# Shaping a Minibinder Against Head-Closure Protein

Here is our target, head-closure protein: MTGFIDFASDFADMMIKHKGLRYCASTKDADGRSIPSASREFTFKGTHPQPAGQNDLRMLAEGSTPSSAIVIHSVQKLNITDNGKKGDVVIWDCEKYIVVQSNRRTGHHRNLLRKVQAGE

And here is our starting design, a 91-residue minibinder: SVEKLVNDAVDKAFEGAKINPKEEKKYKKRIKRHVKQYAKQDPEVIDFLAKKIIEYKKEWEKPGFSLNQFPKGFLMNLPDIVKEFEKEKSQ

The predicted pose of the binder on its target:
């Protein structure tokens, strides 16, 4: 089944401003211990957060058991956690959500995020 | 007609939801437009998408989410939901 006609007009009026944290690569001290990465605040345009679907939750269950998950469609590409580099964190409703999956779509990115747990 | 079937199925799937009327009308119209395009390719998608509207709506009733945002959210996910239909049909 062929995809949608152009979302451009629908997409623009669904965007809100989001705040996130982007991390530098981790470094090590003289003893080989990881030094906590510095972060920088950034803003991006994305949809209002929505609940994760059943297929999204299945992806998380295979890796870990997070407390809750959300989906945000973004204009800008968001970084996922990869090779020890912490992915982008989105701040929403006084909570922190880390990007665990980011899939390219036509003209935007579909991002799956999980709530950051205590001690992360 | 396919148009009538889509309009009726989408309208029925949205019944009973407490959604801001202007938001619902605006985005439900857009959902119908896209569903009609898919239905021209395969009319069986109509009932599948109507059931998915009902299913997704329940997730937006959970704490921390707003039904007023549901029509936009469904519209944004529609291409991925149609891929679910295609996967189920090929099994």
């Amino acid at each position: 089944m062929t995809g949608f006609i152009d979302f451009a007009s629908d997409f623009a009026d669904m965007m809100i401003k989001h705040k996130g944290l982007r991390y530098c690569a981790s470094t090590k001290d003289a003893d080989g211990r990881s030094i906590p990465s510095a972060s920088r605040e950034f803003t991006f345009k994305g949809t209002h957060p929505q609940p994760a679907g059943q297929n999204d939750l299945r992806m998380l269950a295979e890796g870990s058991t997070p407390s809750s998950a959300i989906v945000i469609h973004s204009v800008q590409k968001l970084n996922i956690t990869d090779n020890g580099k912490k992915g982008d964190v989105v701040i929403w409703d006084c909570e922190k959500y880390i990007v665990v999956q980011s899939n390219r779509r036509t003209g935007h990115h579909r991002n799956l995020l999980r709530k950051v747990q205590a001690g992360e | 007609s396919v148009e009538k079937l889509v309009n009726d199925a989408v309208d029925k799937a949205f019944e009973g939801a407490k959604i801001n009327p202007k938001e619902e009308k605006k985005y439900k119209k857009r959902i119908k437009r896209h569903v009609k395009q898919y239905a021209k390719q395969d009319p069986e998608v109509i009932d599948f998408l109507a059931k998915k509207i009902i299913e997704y709506k329940k997730e937006w009733e959970k704490p921390g989410f707003s039904l007023n945002q549901f029509p936009k959210g469904f519209l944004m996910n529609l291409p991925d939901i149609v891929k679910e239909f295609e996967k189920e049909k090929s099994q």

Now let's look at the site. The target offers a greasy patch around Met1 and Phe4, then a helix bearing the acidic Asp10 and Asp13 beside the hydrophobic Phe7, Phe11 and Met14. Elsewhere it presents a loop containing Gln50 and Pro51, and strands carrying His73, Arg105 and Arg110. The binder meets these with its second, third and fourth helices and a connecting loop.

Every structure and outcome we discuss is computed, with the predicted interface as the basis for comparison; nothing is measured. Substitutions are always in the binder, and each trial starts from the best design so far.

## 1. Positions 5 and 34

We begin with methionine in place of Leu5 and tyrosine in place of His34. Benchmarked against the starting design, this variant ranks higher for predicted binding.

Position 5, in the first helix, makes no lasting contact either way. In the second helix, His34 rests against the target's Phe4 and hydrogen-bonds to Asp10. Tyrosine keeps that bond while lying against Ile5, Phe7 and Asp10. Its larger ring plausibly suits this partly greasy, partly polar spot, although the pair is not separated. We carry both substitutions forward.

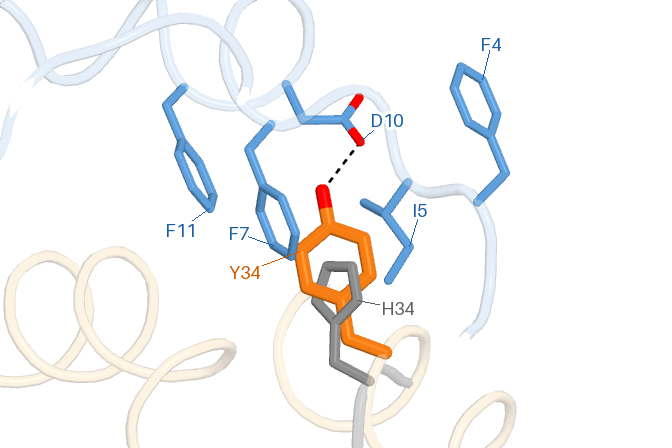
Tyrosine in place of His34 near the target's Phe4, Ile5, Phe7 and Asp10, with the old side chain gray, the new one orange and target residues blue. Dashes in these pictures mark polar contacts in a single prediction; only those that persist from model to model count as bonds in the text.

## 2. Positions 27 and 86

Next come aspartate in place of Tyr27 and proline in place of Glu86. Relative to the best design so far, they make the predicted interaction neither stronger nor weaker.

Tyr27, in the second helix, gives up a hydrogen bond to the target's Asp13 and contact with Met14. Glu86, in the fourth, gives up its hold on the target's Met1. These contacts may be dispensable, or offset by a salt bridge that appears between the binder's Arg30 and the target's Asp10. We keep neither substitution.

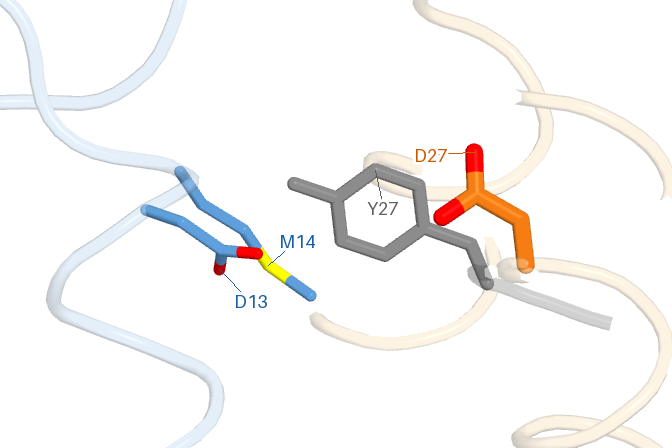
Aspartate in place of Tyr27, with the target's Asp13 and Met14.

## 3. Positions 30 and 41

Now take asparagine in place of Arg30 and phenylalanine in place of Gln41, both in the second helix. Their predicted effect on binding is strongly detrimental.

Arg30 forms a salt bridge with the target's Asp13, whereas the short, neutral asparagine only grazes Asp10. Gln41 hydrogen-bonds to the backbone of the target's Thr2, which a phenylalanine side chain cannot do. The binder shifts, and its Arg33 loses a salt bridge too. Either substitution could be responsible, and we leave both behind.

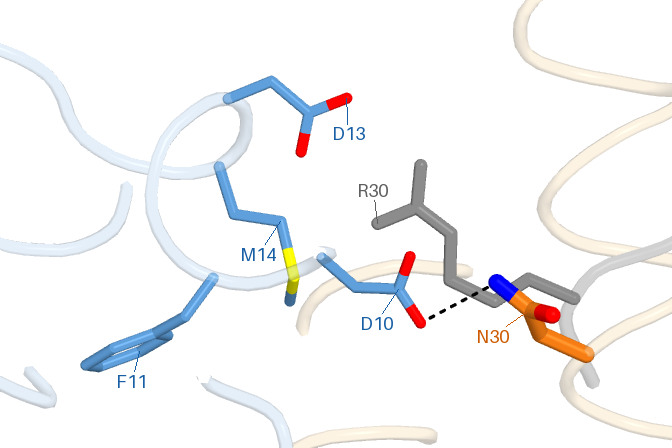
Asparagine in place of Arg30, with the target's Asp10, Asp13 and Met14.

## 4. Positions 65 and 75

With methionine in place of Phe65 and alanine in place of Leu75, the binder shows a large predicted loss of affinity compared with the best design so far.

From its loop, Phe65 covers the target's Gln50, Pro51 and Ile70; methionine reaches only Pro51. Leu75, in the fourth helix, nestles against the target's Phe11 and Met14, while alanine hardly reaches the surface. Thinner hydrophobic contact at either place could explain the loss. We drop the pair.

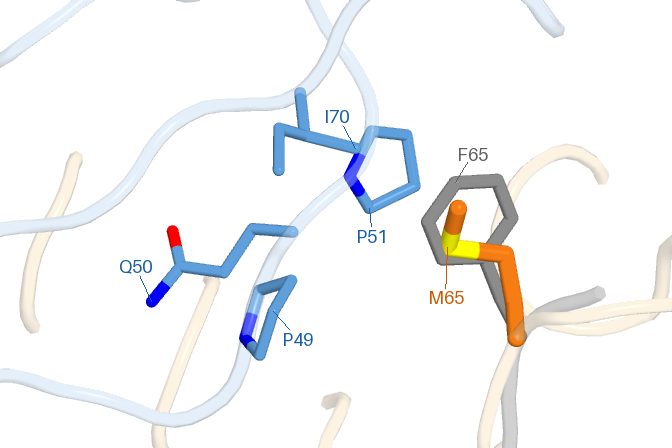
Methionine in place of Phe65, with the target's Gln50, Pro51 and Ile70.

## 5. Positions 72 and 75

Suppose the binder acquires leucine in place of Lys72 and glutamine in place of Leu75. The complex is then expected to be far less stable.

Both original residues lean from the fourth helix onto the target's Met14. The variant cannot be placed reliably on the target, so we have no new contacts to read. A polar amide may sit poorly on that greasy surface, but position 72 could also contribute. Neither substitution stays.

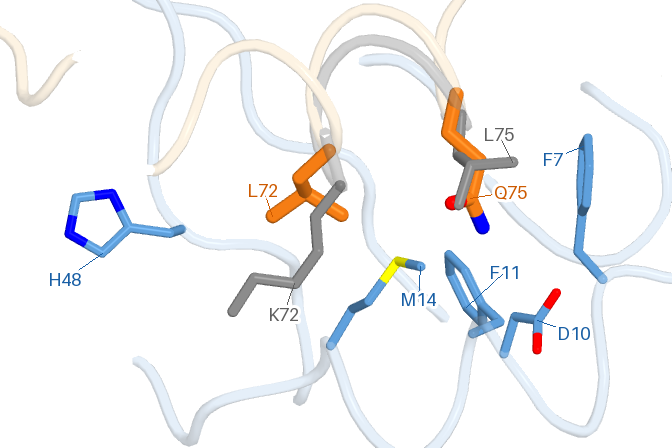
Leucine in place of Lys72 and glutamine in place of Leu75, with the target's Phe7, Phe11 and Met14.

## 6. Position 60

Here we have phenylalanine in place of Trp60. Benchmarked against the best design so far, the variant ranks higher for predicted binding.

Both rings extend from the third helix to the target's Gln50 and Pro51. Aromatic faces stack well on proline, and perhaps the smaller ring fits more comfortably, but the contacts alone do not explain the gain. This time the credit belongs to one substitution, and we carry Phe60 forward.

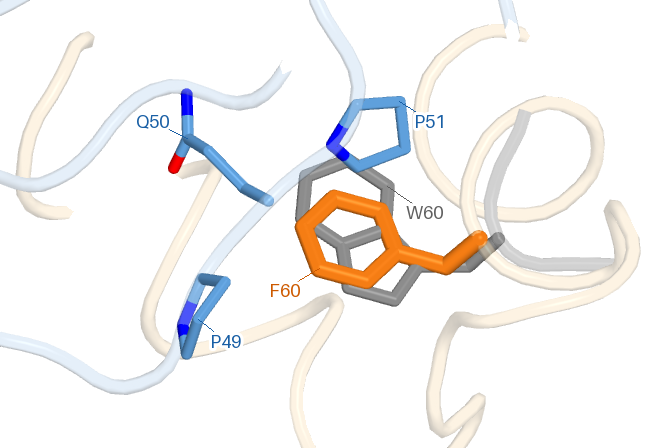
Phenylalanine in place of Trp60, with the target's Pro49, Gln50 and Pro51.

## 7. Positions 30 and 77

Asparagine in place of Arg30 returns, now with leucine in place of Asn77. Together they make the predicted interaction much weaker.

Asn30 hydrogen-bonds to the target's Asp10, but the salt bridge to Asp13 disappears. In the fourth helix, Asn77 hydrogen-bonds to the target's Gln50 and Arg110, which leucine merely brushes. Both changes remove chemistry that seems suited to polar partners. Losing Arg30 has again accompanied a large drop, though never on its own. We discard the pair.

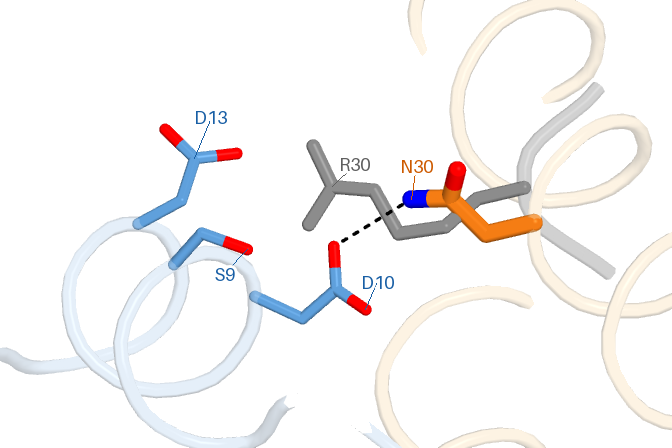
Asparagine in place of Arg30, with the target's Ser9, Asp10 and Asp13.

## 8. Positions 37 and 59

Now consider phenylalanine in place of Gln37 and phenylalanine in place of Glu59. Their effect on binding is computed to be sharply detrimental.

Position 37, in the second helix, only skims the target either way. In the third helix, Glu59 touches the target's Pro51, and Phe59 adds Gln50. But notice that the binder's Phe65 loses contact with those same residues. The new ring may be crowding out an established one. We keep neither change.

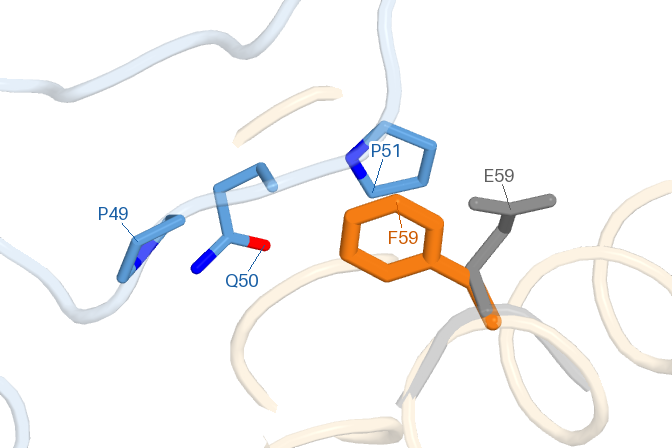
Phenylalanine in place of Glu59, with the old binder laid onto the new pose and the target's Pro49, Gln50 and Pro51.

## 9. Positions 80 and 85

The binder carrying asparagine in place of Asp80 and leucine in place of Phe85 shows a steep fall in predicted affinity.

Both positions lie in the fourth helix. Asp80's salt bridge to the target's Arg105 becomes a hydrogen bond, and the binder's Lys83 ends up near that arginine, positive beside positive. Leu85 loses the target's Met1, as do the binder's Gln41 and Val45. Poorer charge matching and a looser grip on Met1 could both matter. The pair is set aside.

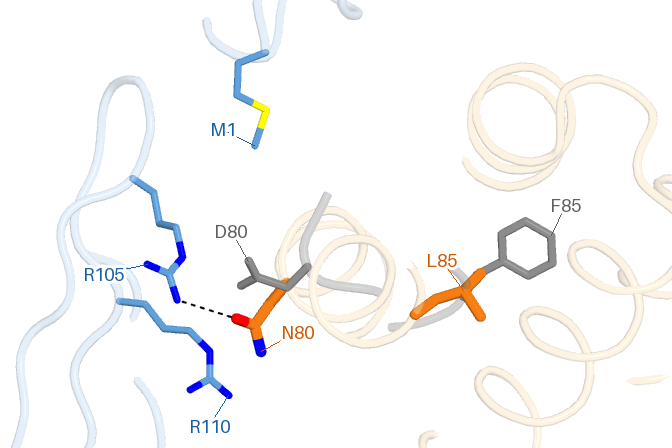
Asparagine in place of Asp80 and leucine in place of Phe85, with the target's Met1, Arg105 and Arg110.

## 10. Positions 65 and 76

Give the binder tyrosine in place of Phe65 and leucine in place of Met76, and the modelled complex becomes much less stable.

Tyr65 gains a hydrogen bond to the backbone of the target's Ala69 but loses Ile70. Met76 reaches from the fourth helix into a pocket lined by the target's Phe11, Met14, Met15, Thr47, His73 and Hisu200b108. Leucine picks up Gln50 but misses Phe11, Met15 and His108. Its shorter, branched shape may fit poorly, though tyrosine could share the blame. Neither is kept.

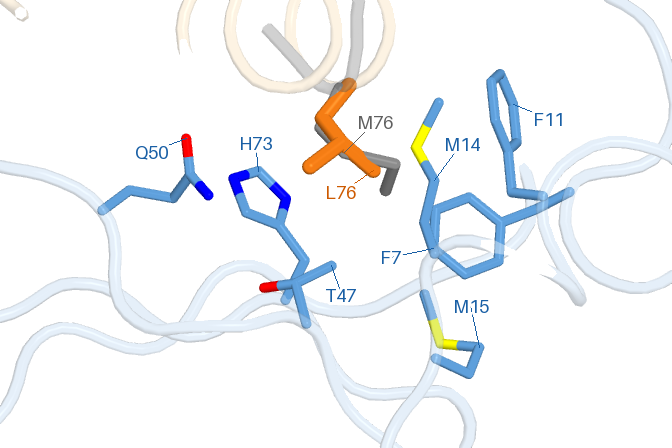
Leucine in place of Met76, with the target's Phe11, Met14, Met15, Thr47 and His73.

## 11. Positions 30 and 33

Next we have lysine in place of Arg30 and serine in place of Arg33. Against the best design so far, this variant ranks lower for predicted binding.

Lys30 forms a salt bridge with the target's Asp10 rather than Asp13, while Ser33 loses the bridge that arginine makes to Asp10. The second helix now brings less positive charge to an acidic patch, a plausible reason for the decline. We retain both arginines.

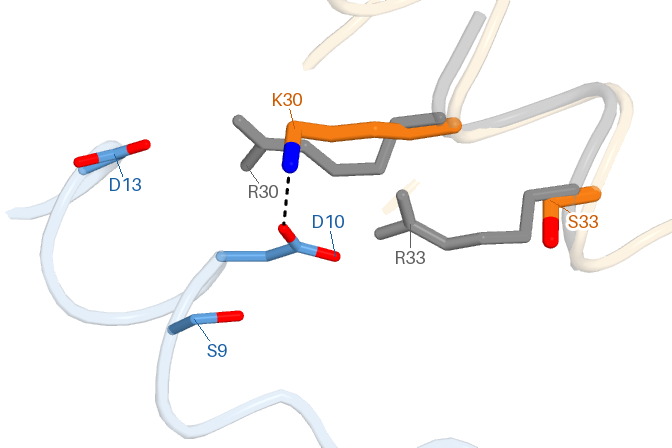
Lysine in place of Arg30 and serine in place of Arg33, with the target's Asp10 and Asp13.

## 12. Positions 38 and 76

Phenylalanine in place of Tyr38, together with phenylalanine in place of Met76, makes the predicted interaction far weaker.

In the second helix, Phe38 keeps the target's Met1 and trades Gly3 for Phe4. Phe76 retains the pocket contacts except for the target's His108. Elsewhere, the binder's Arg33 loses its salt bridge and Gln41 its backbone hydrogen bond. The direct changes look too modest to explain so large a drop, so a wider disturbance may be involved. We leave both out.

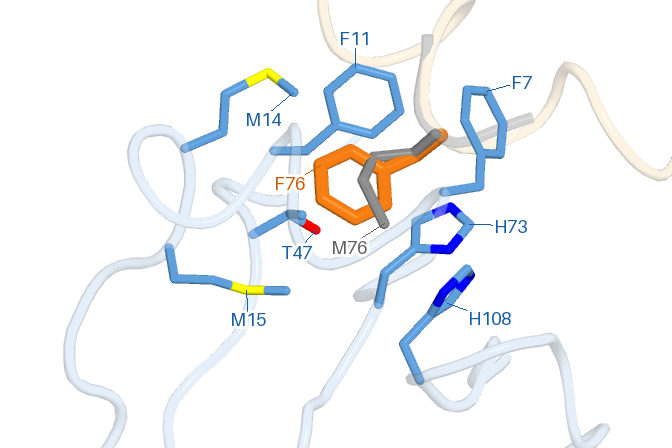
Phenylalanine in place of Met76, with the target's Phe11, Met14, His73 and His108.

## 13. Positions 59 and 77

Now take leucine in place of Glu59 and aspartate in place of Asn77. The predicted effect on binding is favorable.

Leu59 keeps the target's Pro51 and extends to Gly53, laying a nonpolar side chain along that loop. Asp77 preserves the hydrogen bond to the target's Gln50, adds one to His73, and turns the link with Arg110 into a salt bridge. A carboxylate is a natural partner for that polar, positive corner, though we cannot divide the credit. Both substitutions join the best design so far.

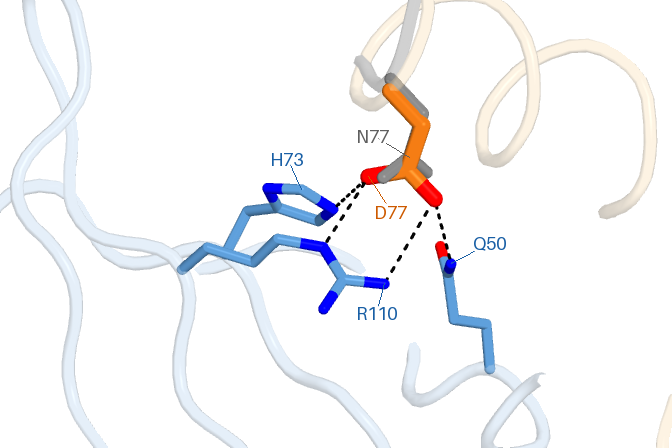
Aspartate in place of Asn77, with the target's Gln50, His73 and Arg110.

## 14. Position 86

With lysine in place of Glu86, the binder shows essentially no change in predicted affinity.

Glu86 touches the target's Met1 and hydrogen-bonds to its backbone; lysine makes no lasting contact. Together with the proline in trial 2, this suggests that the end of the fourth helix contributes little, however appealing its hydrogen bond looks. Glu86 stays.

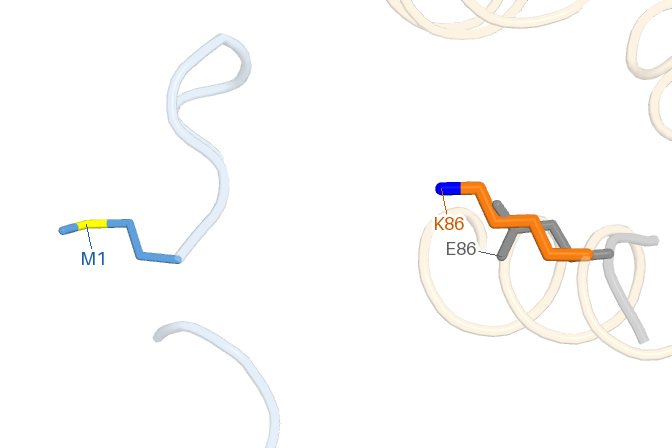
Lysine in place of Glu86, with the target's Met1.

## 15. Position 76

If the binder takes histidine in place of Met76, the complex is expected to be about as stable as before.

Histidine keeps the target's Phe11, Met14, Thr47 and His73, and gains Phe7 while losing Met15 and His108. So the pocket can accept a ring, and losing those outer contacts need not be costly. That cautions us against blaming position 76 alone in trials 10 and 12. We keep methionine.

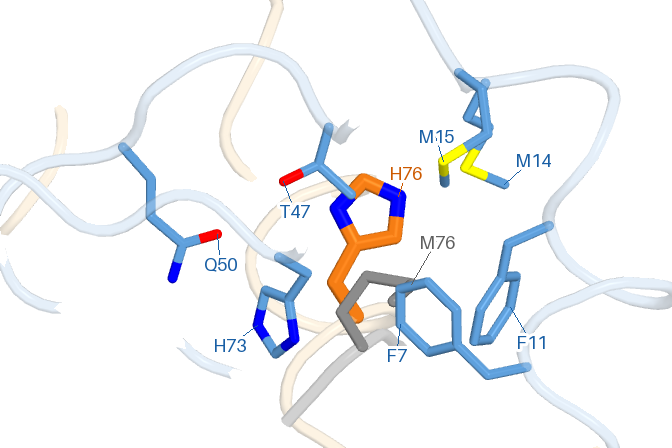
Histidine in place of Met76, with the target's Phe7, Phe11, Met14, Thr47 and His73.

## 16. Position 37

The variant with asparagine in place of Gln37 ranks about level with the best design so far for predicted binding.

Glutamine only grazes the target's Gly3 and Phe4, and the shorter amide just brushes Phe4. There seems to be little to lose by trimming a side chain at the rim of the interface. Gln37 remains.

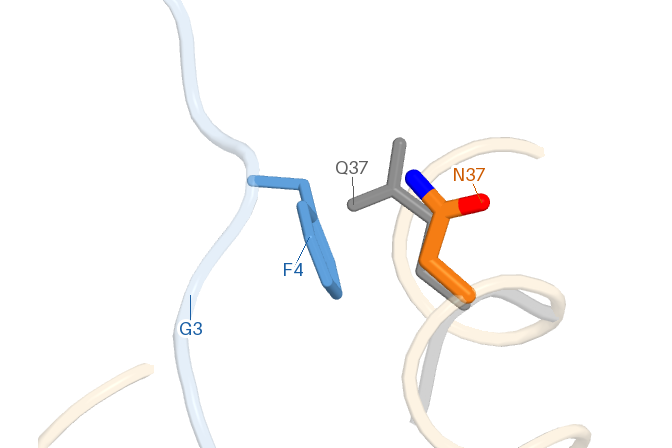
Asparagine in place of Gln37, with the target's Gly3 and Phe4.

## 17. Position 59

Methionine in place of Leu59 leaves the predicted interaction neither stronger nor weaker.

Methionine still rests on the target's Pro51 but lets go of Gly53, which suggests that the Gly53 contact is optional. Either aliphatic side chain appears to fit, while phenylalanine here came with the displacement of the binder's Phe65. We stay with leucine.

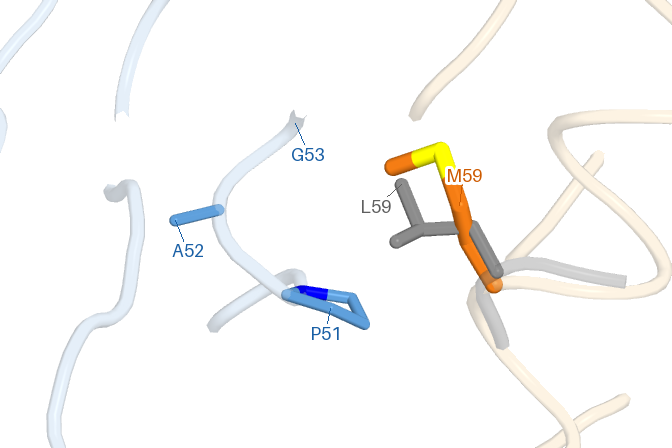
Methionine in place of Leu59, with the target's Pro51 and Gly53.

## 18. Positions 60 and 72

Consider asparagine in place of Phe60 and arginine in place of Lys72. Their computed effect on binding is detrimental.

Arg72 keeps contact with the target's Met14 and adds a hydrogen bond to its backbone. Asn60, however, scarcely reaches the target's Gln50 and Pro51. Losing that aromatic cover is the likelier cause: shrinking tryptophan to phenylalanine preserves it, but a small amide does not. We keep neither substitution.

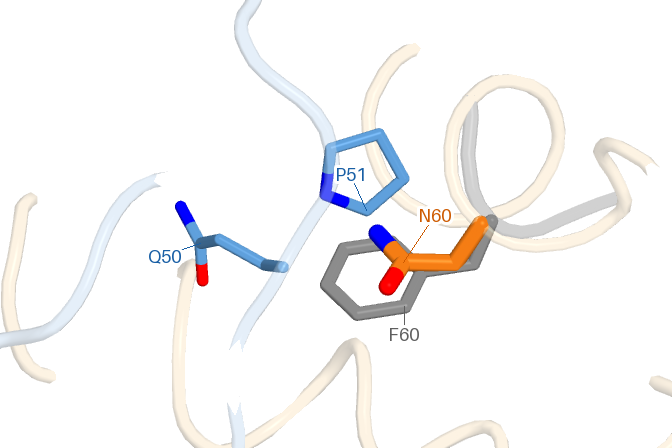
Asparagine in place of Phe60, with the target's Gln50 and Pro51.

## 19. Positions 45 and 80

The binder carrying phenylalanine in place of Val45 and threonine in place of Asp80 shows a loss of predicted affinity.

Val45, in the third helix, touches the target's Met1; phenylalanine does not, and the binder's Phe85 also loses it. Thr80 hydrogen-bonds to the target's Arg105 and touches Arg110, but cannot form a salt bridge. As in trial 9, that bridge and the packing around Met1 suffer together, so either may explain the result. Both changes are dropped.

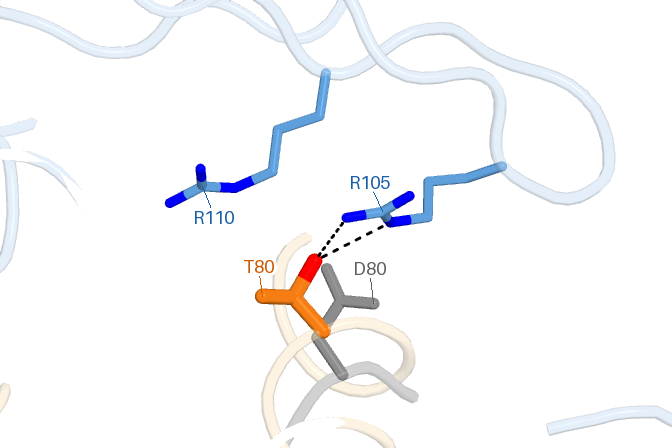
Threonine in place of Asp80, with the target's Arg105 and Arg110.

## What this target wants

The best design overall comes from trial 13 and carries Met5, Tyr34, Leu59, Phe60 and Asp77. It is predicted to bind far better than the starting design, with a confidently modelled interface.

Here is its sequence: SVEKMVNDAVDKAFEGAKINPKEEKKYKKRIKRYVKQYAKQDPEVIDFLAKKIIEYKKLFEKPGFSLNQFPKGFLMDLPDIVKEFEKEKSQ

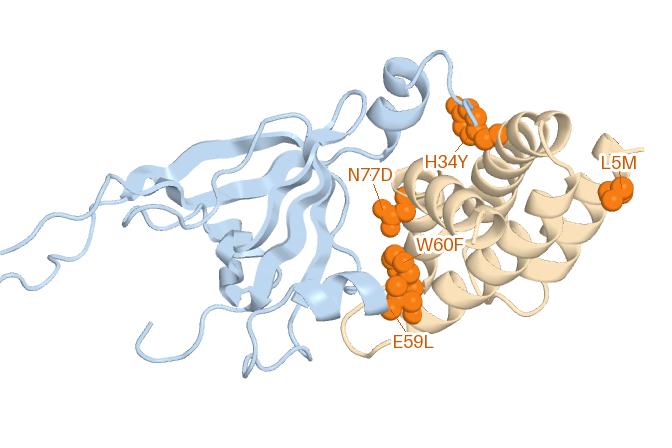
The whole final complex, with the target pale blue, the binder pale orange and side chains that differ from the start shown as orange spheres.

So what do the predictions favor? First, they favor matching charges: the binder's Arg30 and Arg33 facing the target's Asp10 and Asp13, and its Asp77 and Asp80 facing the target's Arg110 and Arg105.

Second, they favor well-sized hydrophobic cover. Over the target's Pro51, that means phenylalanine at binder positions 60 and 65, with leucine or methionine at 59. Against the target's Met14, it means the binder's Leu75, with methionine or histidine at 76 filling the adjoining pocket. The binder's Tyr34 offers both a ring for the target's Phe4 and a hydrogen bond for Asp10, while its Tyr38, Gln41, Val45 and Phe85 gather around the target's Met1.

The predictions tolerate the changes tried at binder positions 27 and 86, and a shorter amide at 37. They disfavor designs that neutralize the charged anchors, put small or polar side chains at 60 or 75, or add bulky rings at 41, 45 or 59. Those warnings come from paired substitutions, so treat them as guides rather than verdicts on single residues.